# Replacements in a minibinder against bacterial Endonuclease V

Target, bacterial Endonuclease V: MIACIDVDYRQAADGEPTVAIAACVVLQSWLASEAVAEVVHRIDSVPVYVPGEFYRRELPCVLAVLEQVVQRIHLVVVDGYVVLDEAGTLGLGGHLHAALGGDVAVVGVAKSPFRGNEAAIEVVRGEGKRPLYVTALGVEPAVAAEDLRRMHGRFRLPTMLKRVDRLCRDA

Starting minibinder: MSEIRKAKLSDKITIEFPAGGELDRALADPRNIPGMLVMYELTGSVDEAFELFKRVRSRIEVR

Predicted starting complex, target first:
Amino acid sequence: MIACIDVDYRQAADGEPTVAIAACVVLQSWLASEAVAEVVHRIDSVPVYVPGEFYRRELPCVLAVLEQVVQRIHLVVVDGYVVLDEAGTLGLGGHLHAALGGDVAVVGVAKSPFRGNEAAIEVVRGEGKRPLYVTALGVEPAVAAEDLRRMHGRFRLPTMLKRVDRLCRDA
Amino acid sequence: MSEIRKAKLSDKITIEFPAGGELDRALADPRNIPGMLVMYELTGSVDEAFELFKRVRSRIEVR
Repeated sequence: MIACIDVDYRQAADGEPTVAIAACVVLQSWLASEAVAEVVHRIDSVPVYVPGEFYRRELPCVLAVLEQVVQRIHLVVVDGYVVLDEAGTLGLGGHLHAALGGDVAVVGVAKSPFRGNEAAIEVVRGEGKRPLYVTALGVEPAVAAEDLRRMHGRFRLPTMLKRVDRLCRDA
Repeated sequence: MSEIRKAKLSDKITIEFPAGGELDRALADPRNIPGMLVMYELTGSVDEAFELFKRVRSRIEVR
């Protein structure tokens, strides 16, 4: 099955740790219009942000919610980048791919360009012209980009990626 | 005979741990090095990194 994951960070009062809400929707296939399972997990204290290493804050949250998924997952979709450039510098999704042992494919779907990332494939969906940016490890990026294009929904963001975003924001 | 093992996780990171234990056996498989490196970078502790590594791999391992 496919796991789509997103994380929302909640601003804490001064001196209190940042809280994260991680969500996962589990899909039977790329074409699914509804999830077979939905998981929401609260992380009460996220690691201190380290400049230049964005994955250090989010990766533990992604791993924590994925740990609660009981379905067998062969592919994970994350918000962001798997690789940051053509040289293969790892983003969040690349570090996730390594953490999962390299046997689970990871597809990154970013809503904004990363300057200098010519490895990302642009996917235009819906009526607008603003693309989504696709990177991947464990699966061909072009194949992942076409799968993203075919995901359910008539808007820029597929139905199921919008669903996981709302789950973590509304929890 | 040394009771302390060293393993290179990257060009810049070498960890030390007791020989003969569970971690020693895990790192004998070079396929585990990238995942252990990630866990060490997240935790800063060999022991915590290996506990996290084991927990994540036991939930998703299908080999």

All structures and binding changes described here were predicted by computation, and none was measured.

## Round 1: S45D

The binder's S45 sat in a loop, with no lasting target contact. Replacing it with aspartate left predicted binding about the same, and the baseline stayed. D45 also made no steady contact, which probably explains why the added charge mattered little.

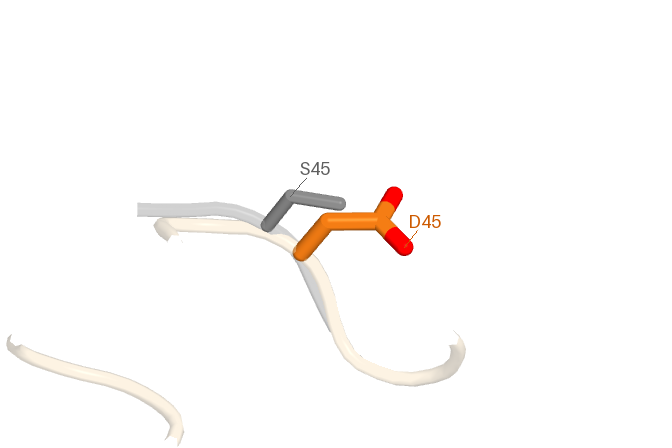
S45D, with no target residue near enough to draw; close-ups show old side chains in gray, new ones in orange and target residues in blue. Dashes in these pictures mark polar contacts in a single prediction; the text follows the consensus of the predictions, so the two can differ.

## Round 2: E41Y

In binder helix 2, E41 hydrogen-bonded to the target's Y55 and made a backbone hydrogen bond with R56. The tyrosine variant was predicted to bind more weakly and was dropped. It could not be placed reliably on the target. A bulky, neutral ring may have suited the area around the positive R56 less well than glutamate.

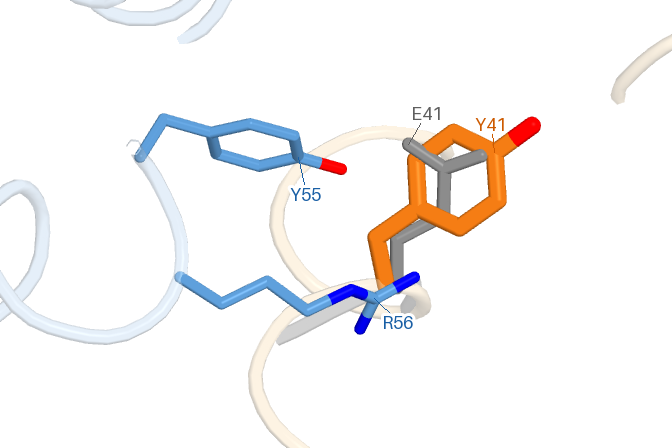
E41Y overlaid on the earlier pose, with target Y55 and R56.

## Round 3: G35F and R63Q

G35 in binder helix 2 grazed the target's A98 and A99, while the binder's terminal R63 had no steady partner. The pair came out far behind in the prediction and was discarded. No dependable pose emerged. Phenylalanine plausibly crowded a spot where glycine let the helices approach closely, though neither replacement was tested alone.

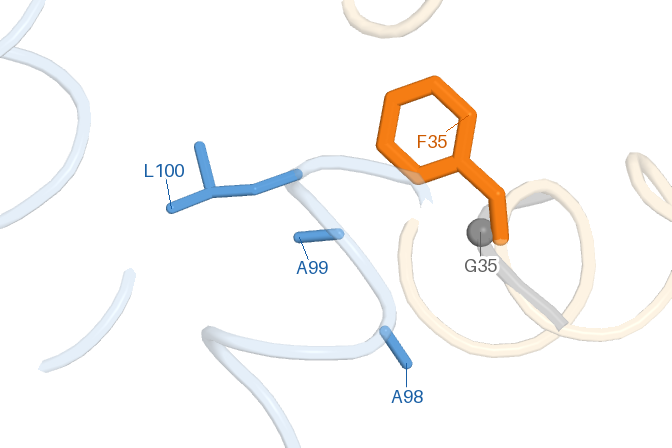
G35F overlaid on the earlier pose, with target A98, A99 and L100.

## Round 4: R57V and V62D

R57 in binder helix 3 rested against the target's G101, and V62 in the binder's tail brushed the target's R72. The predicted effect was negative, so neither replacement was kept. With the variant's placement uncertain, the contacts could not show which was responsible.

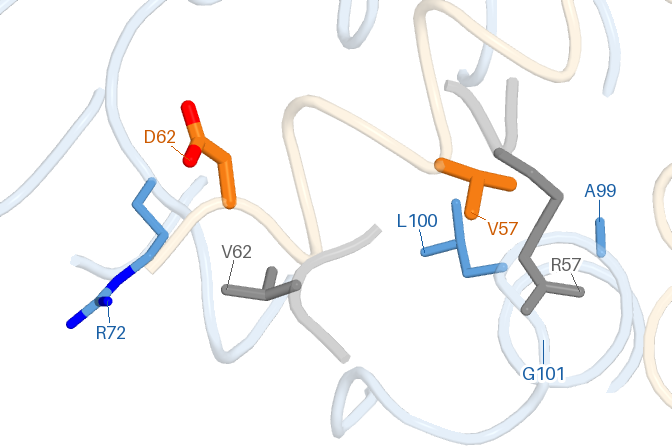
R57V and V62D, with target R72, A99, L100 and G101.

## Round 5: L52R

L52 in binder helix 3 had no steady contact with the target. With arginine there, the design was predicted to bind much more tightly and became the baseline.

R52 lay against the target's E67 and formed a salt bridge with it, suggesting that a long, positive side chain could exploit an acid that leucine could not. The whole pose also shifted. Binder R31 gained a salt bridge to target D103, while binder P34 and V38 settled against target A98 and L59, respectively. Binder M39 left target A99, and E41 lost both its earlier hydrogen bonds. Some of the gain may have come from this repositioning.

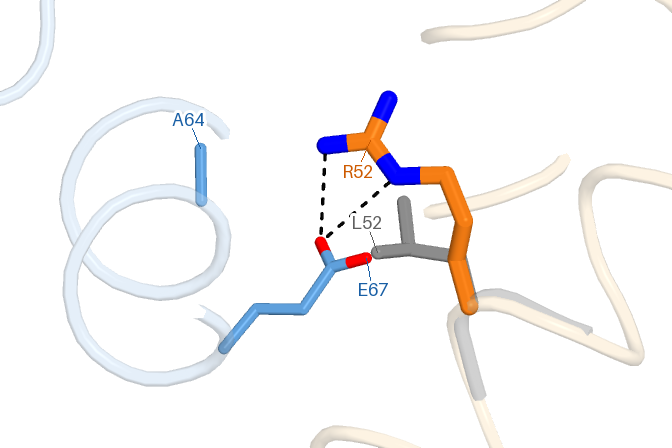
L52R, with the old binder overlaid on the new pose beside target A64 and E67.

## Round 6: E48K and V62K

E48 in binder helix 3 lacked a steady partner, while V62 in the tail now leaned on the target's D103. Together, the two lysines came out ahead in the prediction, and both were carried forward. K62 kept the D103 contact and added a salt bridge, whereas K48 remained unengaged. The bridge is a tempting explanation, but the more positive overall charge could also have helped, and neither replacement was isolated.

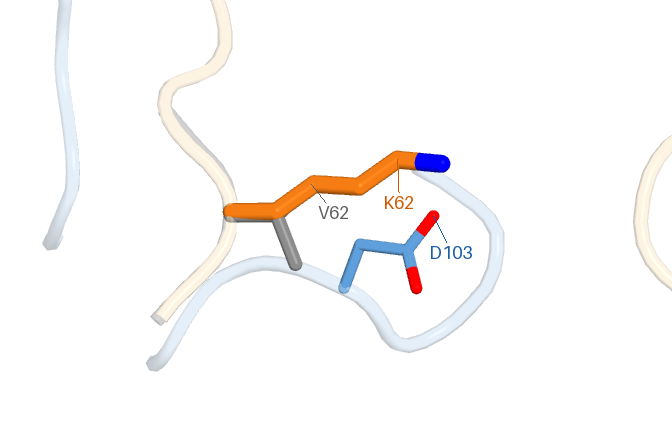
V62K beside target D103.

## Round 7: I33K

I33 belonged to binder helix 2 but did not engage the target. Lysine made little difference to predicted binding and was not adopted. K33 found no partner either, so this position probably lay outside the interface.

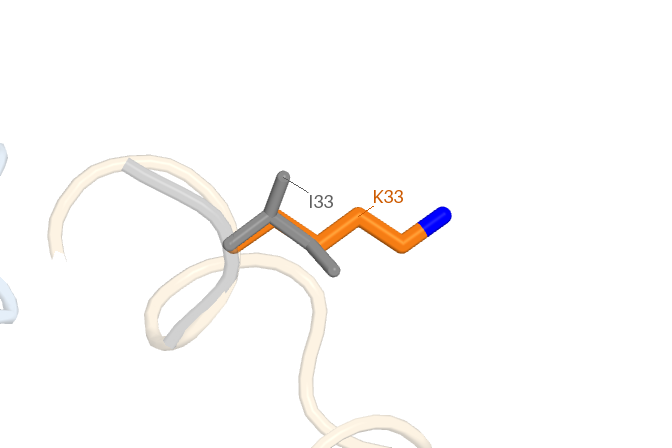
I33K, with no target residue close enough to show.

## Round 8: E51K

E51 in binder helix 3 had no regular target contact. The charge reversal came out level in the prediction, leaving the baseline in place. K51 gained no contact, and binder K62 lost its salt bridge to target D103. Extra positive charge alone was apparently not enough.

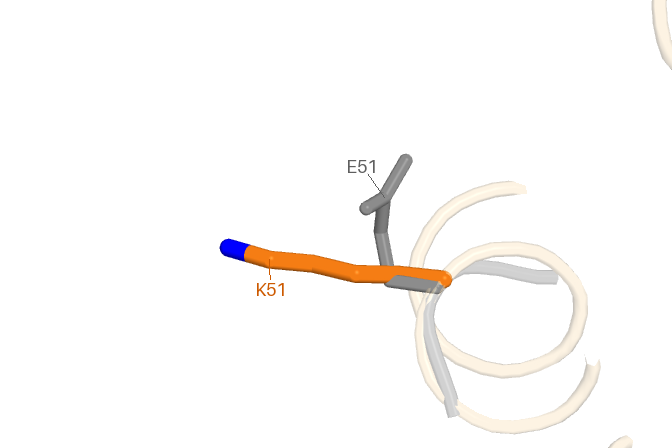
E51K, with no target residue within drawing range.

## Round 9: L42V

L42 in binder helix 2 sat against the target's P60. The valine variant was predicted to bind better and became the baseline. V42 still touched P60, while the salt bridge between binder K62 and target D103 disappeared. A smaller hydrophobic side chain may have fitted the proline ring more comfortably, but the contacts did not explain the gain.

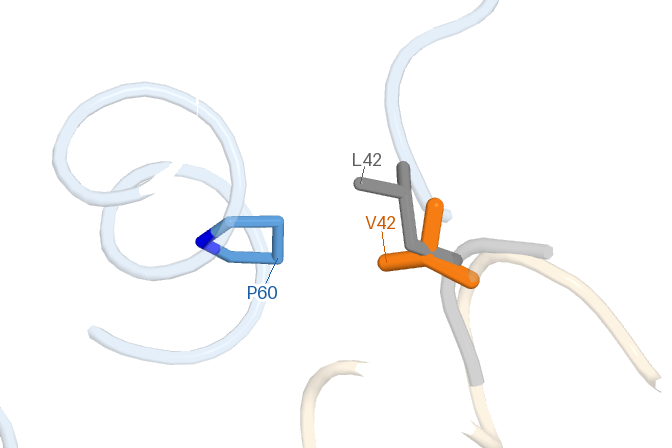
L42V beside target P60.

## Round 10: E61F

In the binder's tail, E61 touched the target's H74 and shared a backbone-to-backbone hydrogen bond with I73. Phenylalanine had a roughly neutral predicted effect and was not kept.

F61 preserved the I73 bond, which needs no particular side chain, but lost the H74 contact. Binder R57 traded a salt bridge with target D103 for a hydrogen bond to the L100 backbone. Binder I60 gained contact with target I73 and lost a backbone hydrogen bond to R72. These exchanges may have canceled out.

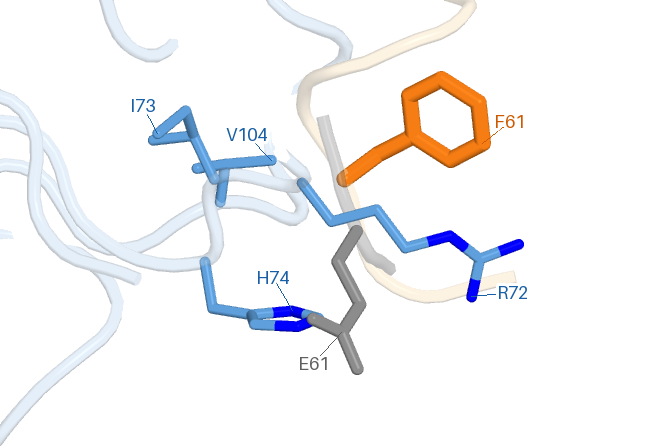
E61F, with target R72, I73, H74 and V104.

## Round 11: V38L

V38 in binder helix 2 nestled among the target's L59, P60 and L63. With leucine, the design was predicted to bind worse, so valine stayed. L38 reached the same residues, but binder V56 lost contact with target L63. The longer side chain may have fitted this hydrophobic patch less snugly, though the lost contact alone need not explain the result.

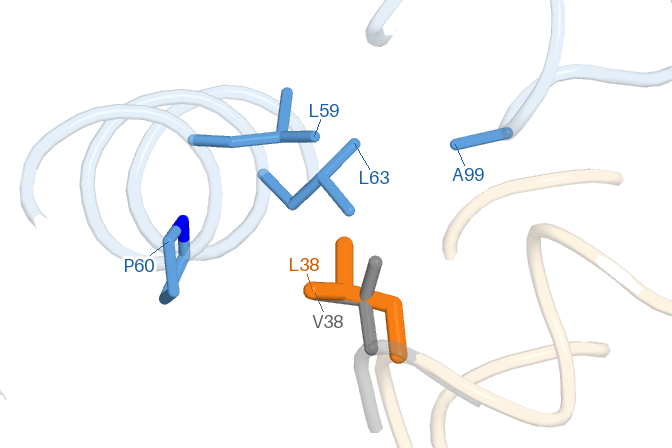
V38L, with target L59, P60, L63 and A99.

## Round 12: R57S

The binder's R57 now lay on the target's L100 and formed a salt bridge with D103. Predicted binding hardly moved with serine, and the baseline held. S57 made no steady contact, binder R31 lost its hydrogen bond to the target's G101 backbone, and binder V56 left target L63. These interactions appeared dispensable here, perhaps partly because exposed polar contacts compete with water.

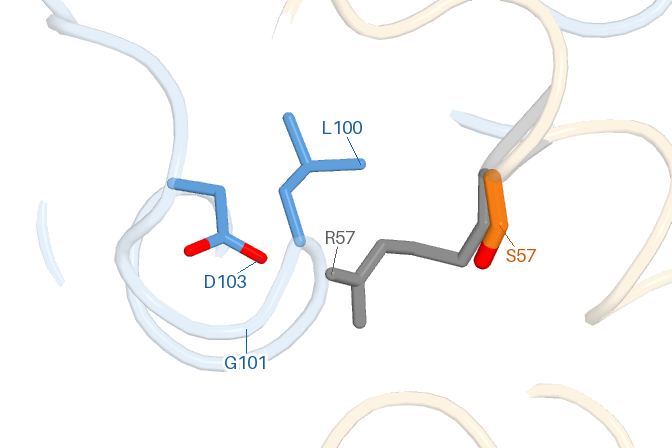
R57S, with target L100, G101 and D103.

## Round 13: G35D and R52K

The binder's G35 lightly touched target A98 and A99, while its R52 paired with target E67. This variant was predicted to bind far more weakly and was set aside. It had no reliable pose. Aspartate may have forced a charge into a tight, nonpolar spot, or the shorter lysine may have engaged E67 less well. Their effects could not be separated.

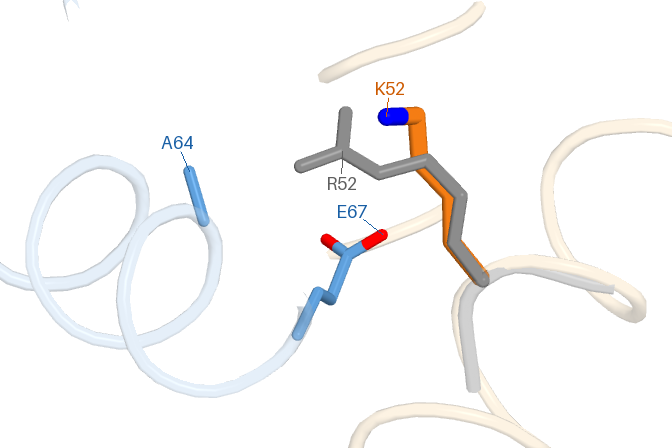
R52K overlaid on the earlier pose, with target A64 and E67.

## Round 14: E61I

The binder's E61 contacted target H74 and the backbone of I73. Isoleucine came out about even in the prediction and was not retained. I61 kept the backbone bond and lay against target R72, I73 and H74. Binder R57 gained a hydrogen bond to the target's L100 backbone, while binder V56 left target L63. As with phenylalanine, the main chain seemed to matter more than the side chain.

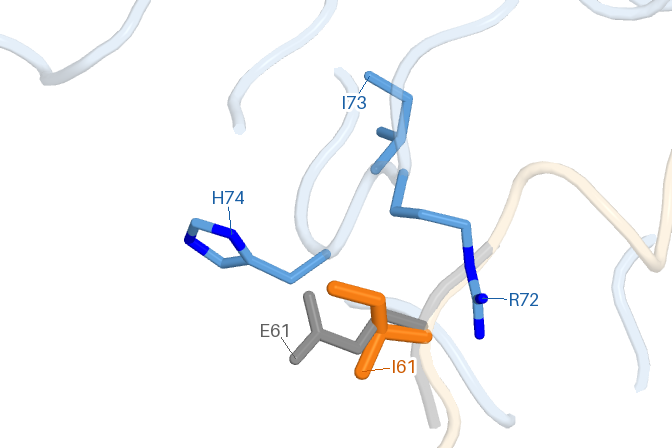
E61I, with target R72, I73 and H74.

## Round 15: R63T

The binder's terminal R63 only skimmed target D103 and G138. Threonine left predicted binding essentially unchanged, so arginine remained. T63 hydrogen-bonded to the D103 backbone, including through its own backbone. Binder R57 bonded to the target's L100 backbone and binder E61 reached target R72, but binder V56 left target L63 and binder I60 lost its bond to R72. Gains at a probably flexible chain end may merely have offset the losses.

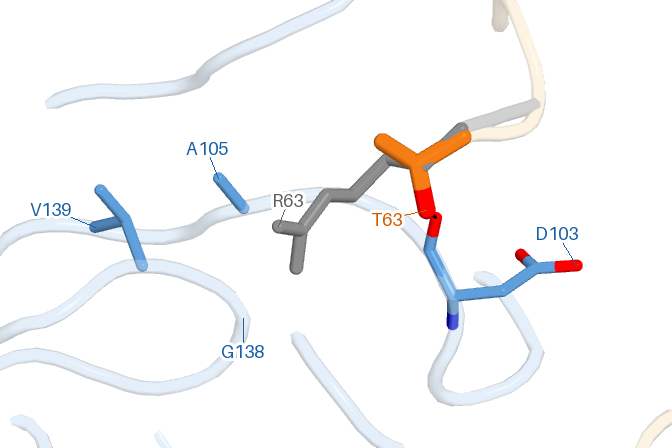
R63T, with target D103, A105, G138 and V139.

## Round 16: I60V

I60 in the binder's tail rested on target L100 and V104 and made a backbone hydrogen bond to R72. The predicted effect of valine was negligible, and the baseline stood. V60 kept both hydrophobic contacts, which perhaps sufficed, but lost the R72 bond. Binder R57 gained a hydrogen bond to the target's L100 backbone, binder R31 lost its bond to target G101, and binder V56 left target L63.

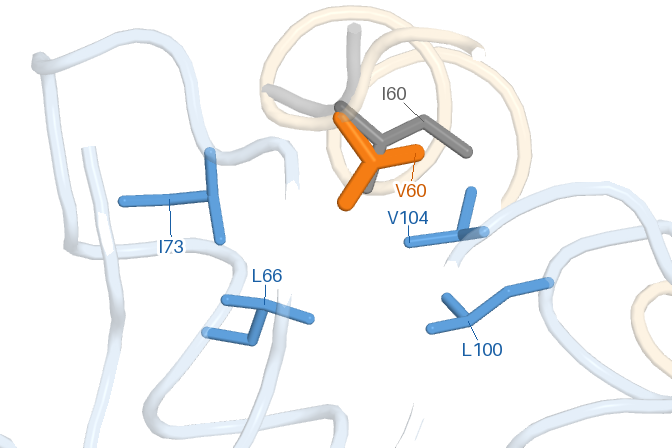
I60V, with target L66, I73, L100 and V104.

## Round 17: R57H and R59K

In binder helix 3, R57 contacted target L100 and D103, while R59 touched target V69 and hydrogen-bonded to the V69 and I73 backbones. The pair was predicted to bind about as well as the baseline and was not adopted. K59 reproduced the arginine's contacts. H57 stayed on L100 and exchanged the D103 salt bridge for a hydrogen bond to the target's A99 backbone, while binder V56 left target L63. The largely preserved contacts probably explain the tolerance.

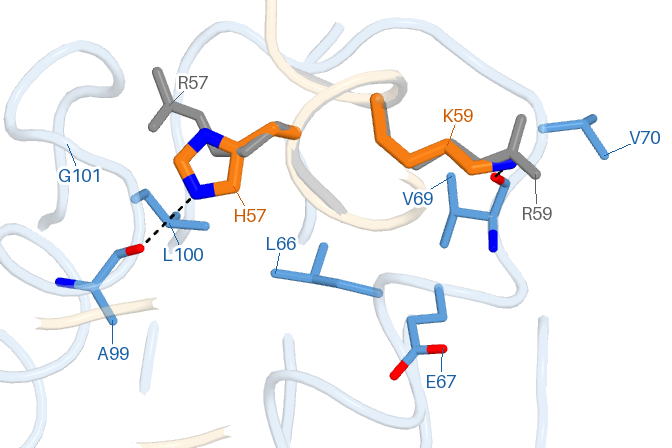
R57H and R59K, with target residues including V69, A99 and L100.

## The resulting design: L42V, E48K, L52R and V62K

The best design was the baseline from round 9. It had a confidently modelled interface and was predicted to bind far better than the start.

Final sequence: MSEIRKAKLSDKITIEFPAGGELDRALADPRNIPGMLVMYEVTGSVDKAFERFKRVRSRIEKR

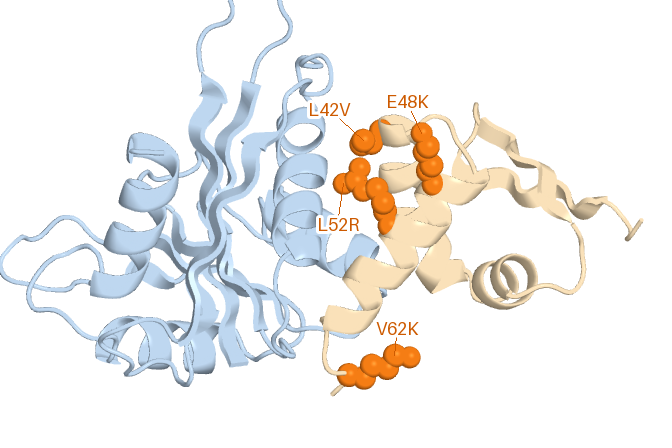
The final complex, with the target pale blue, the binder pale orange and side chains that differ from the start as orange spheres.

## What this target wants from a binder

The predictions most clearly favored arginine at binder position 52, joining R55 against the target's E67. Near target D103, they favored a design carrying R31, R57 and K62, although R57 was replaceable, and K62 was tested only alongside K48 and later lost its salt bridge. Lysines added singly away from the interface brought no predicted benefit.

On the target's hydrophobic L59, P60 and L63 patch, the predictions favored compact valines over leucines at binder positions 38 and 42. Binder M39 and V56 completed that packing, and either isoleucine or valine at position 60 covered target L100 and V104. Binder positions 59 and 61 held target I73 through backbone hydrogen bonds and tolerated the side chains tried.

The predictions also favored keeping the binder's E41, which ended in a salt bridge with target R56, and avoiding tyrosine there. Bulk or charge at binder G35 looked risky too: both variants that replaced it fell far behind in the prediction, though each carried a second replacement.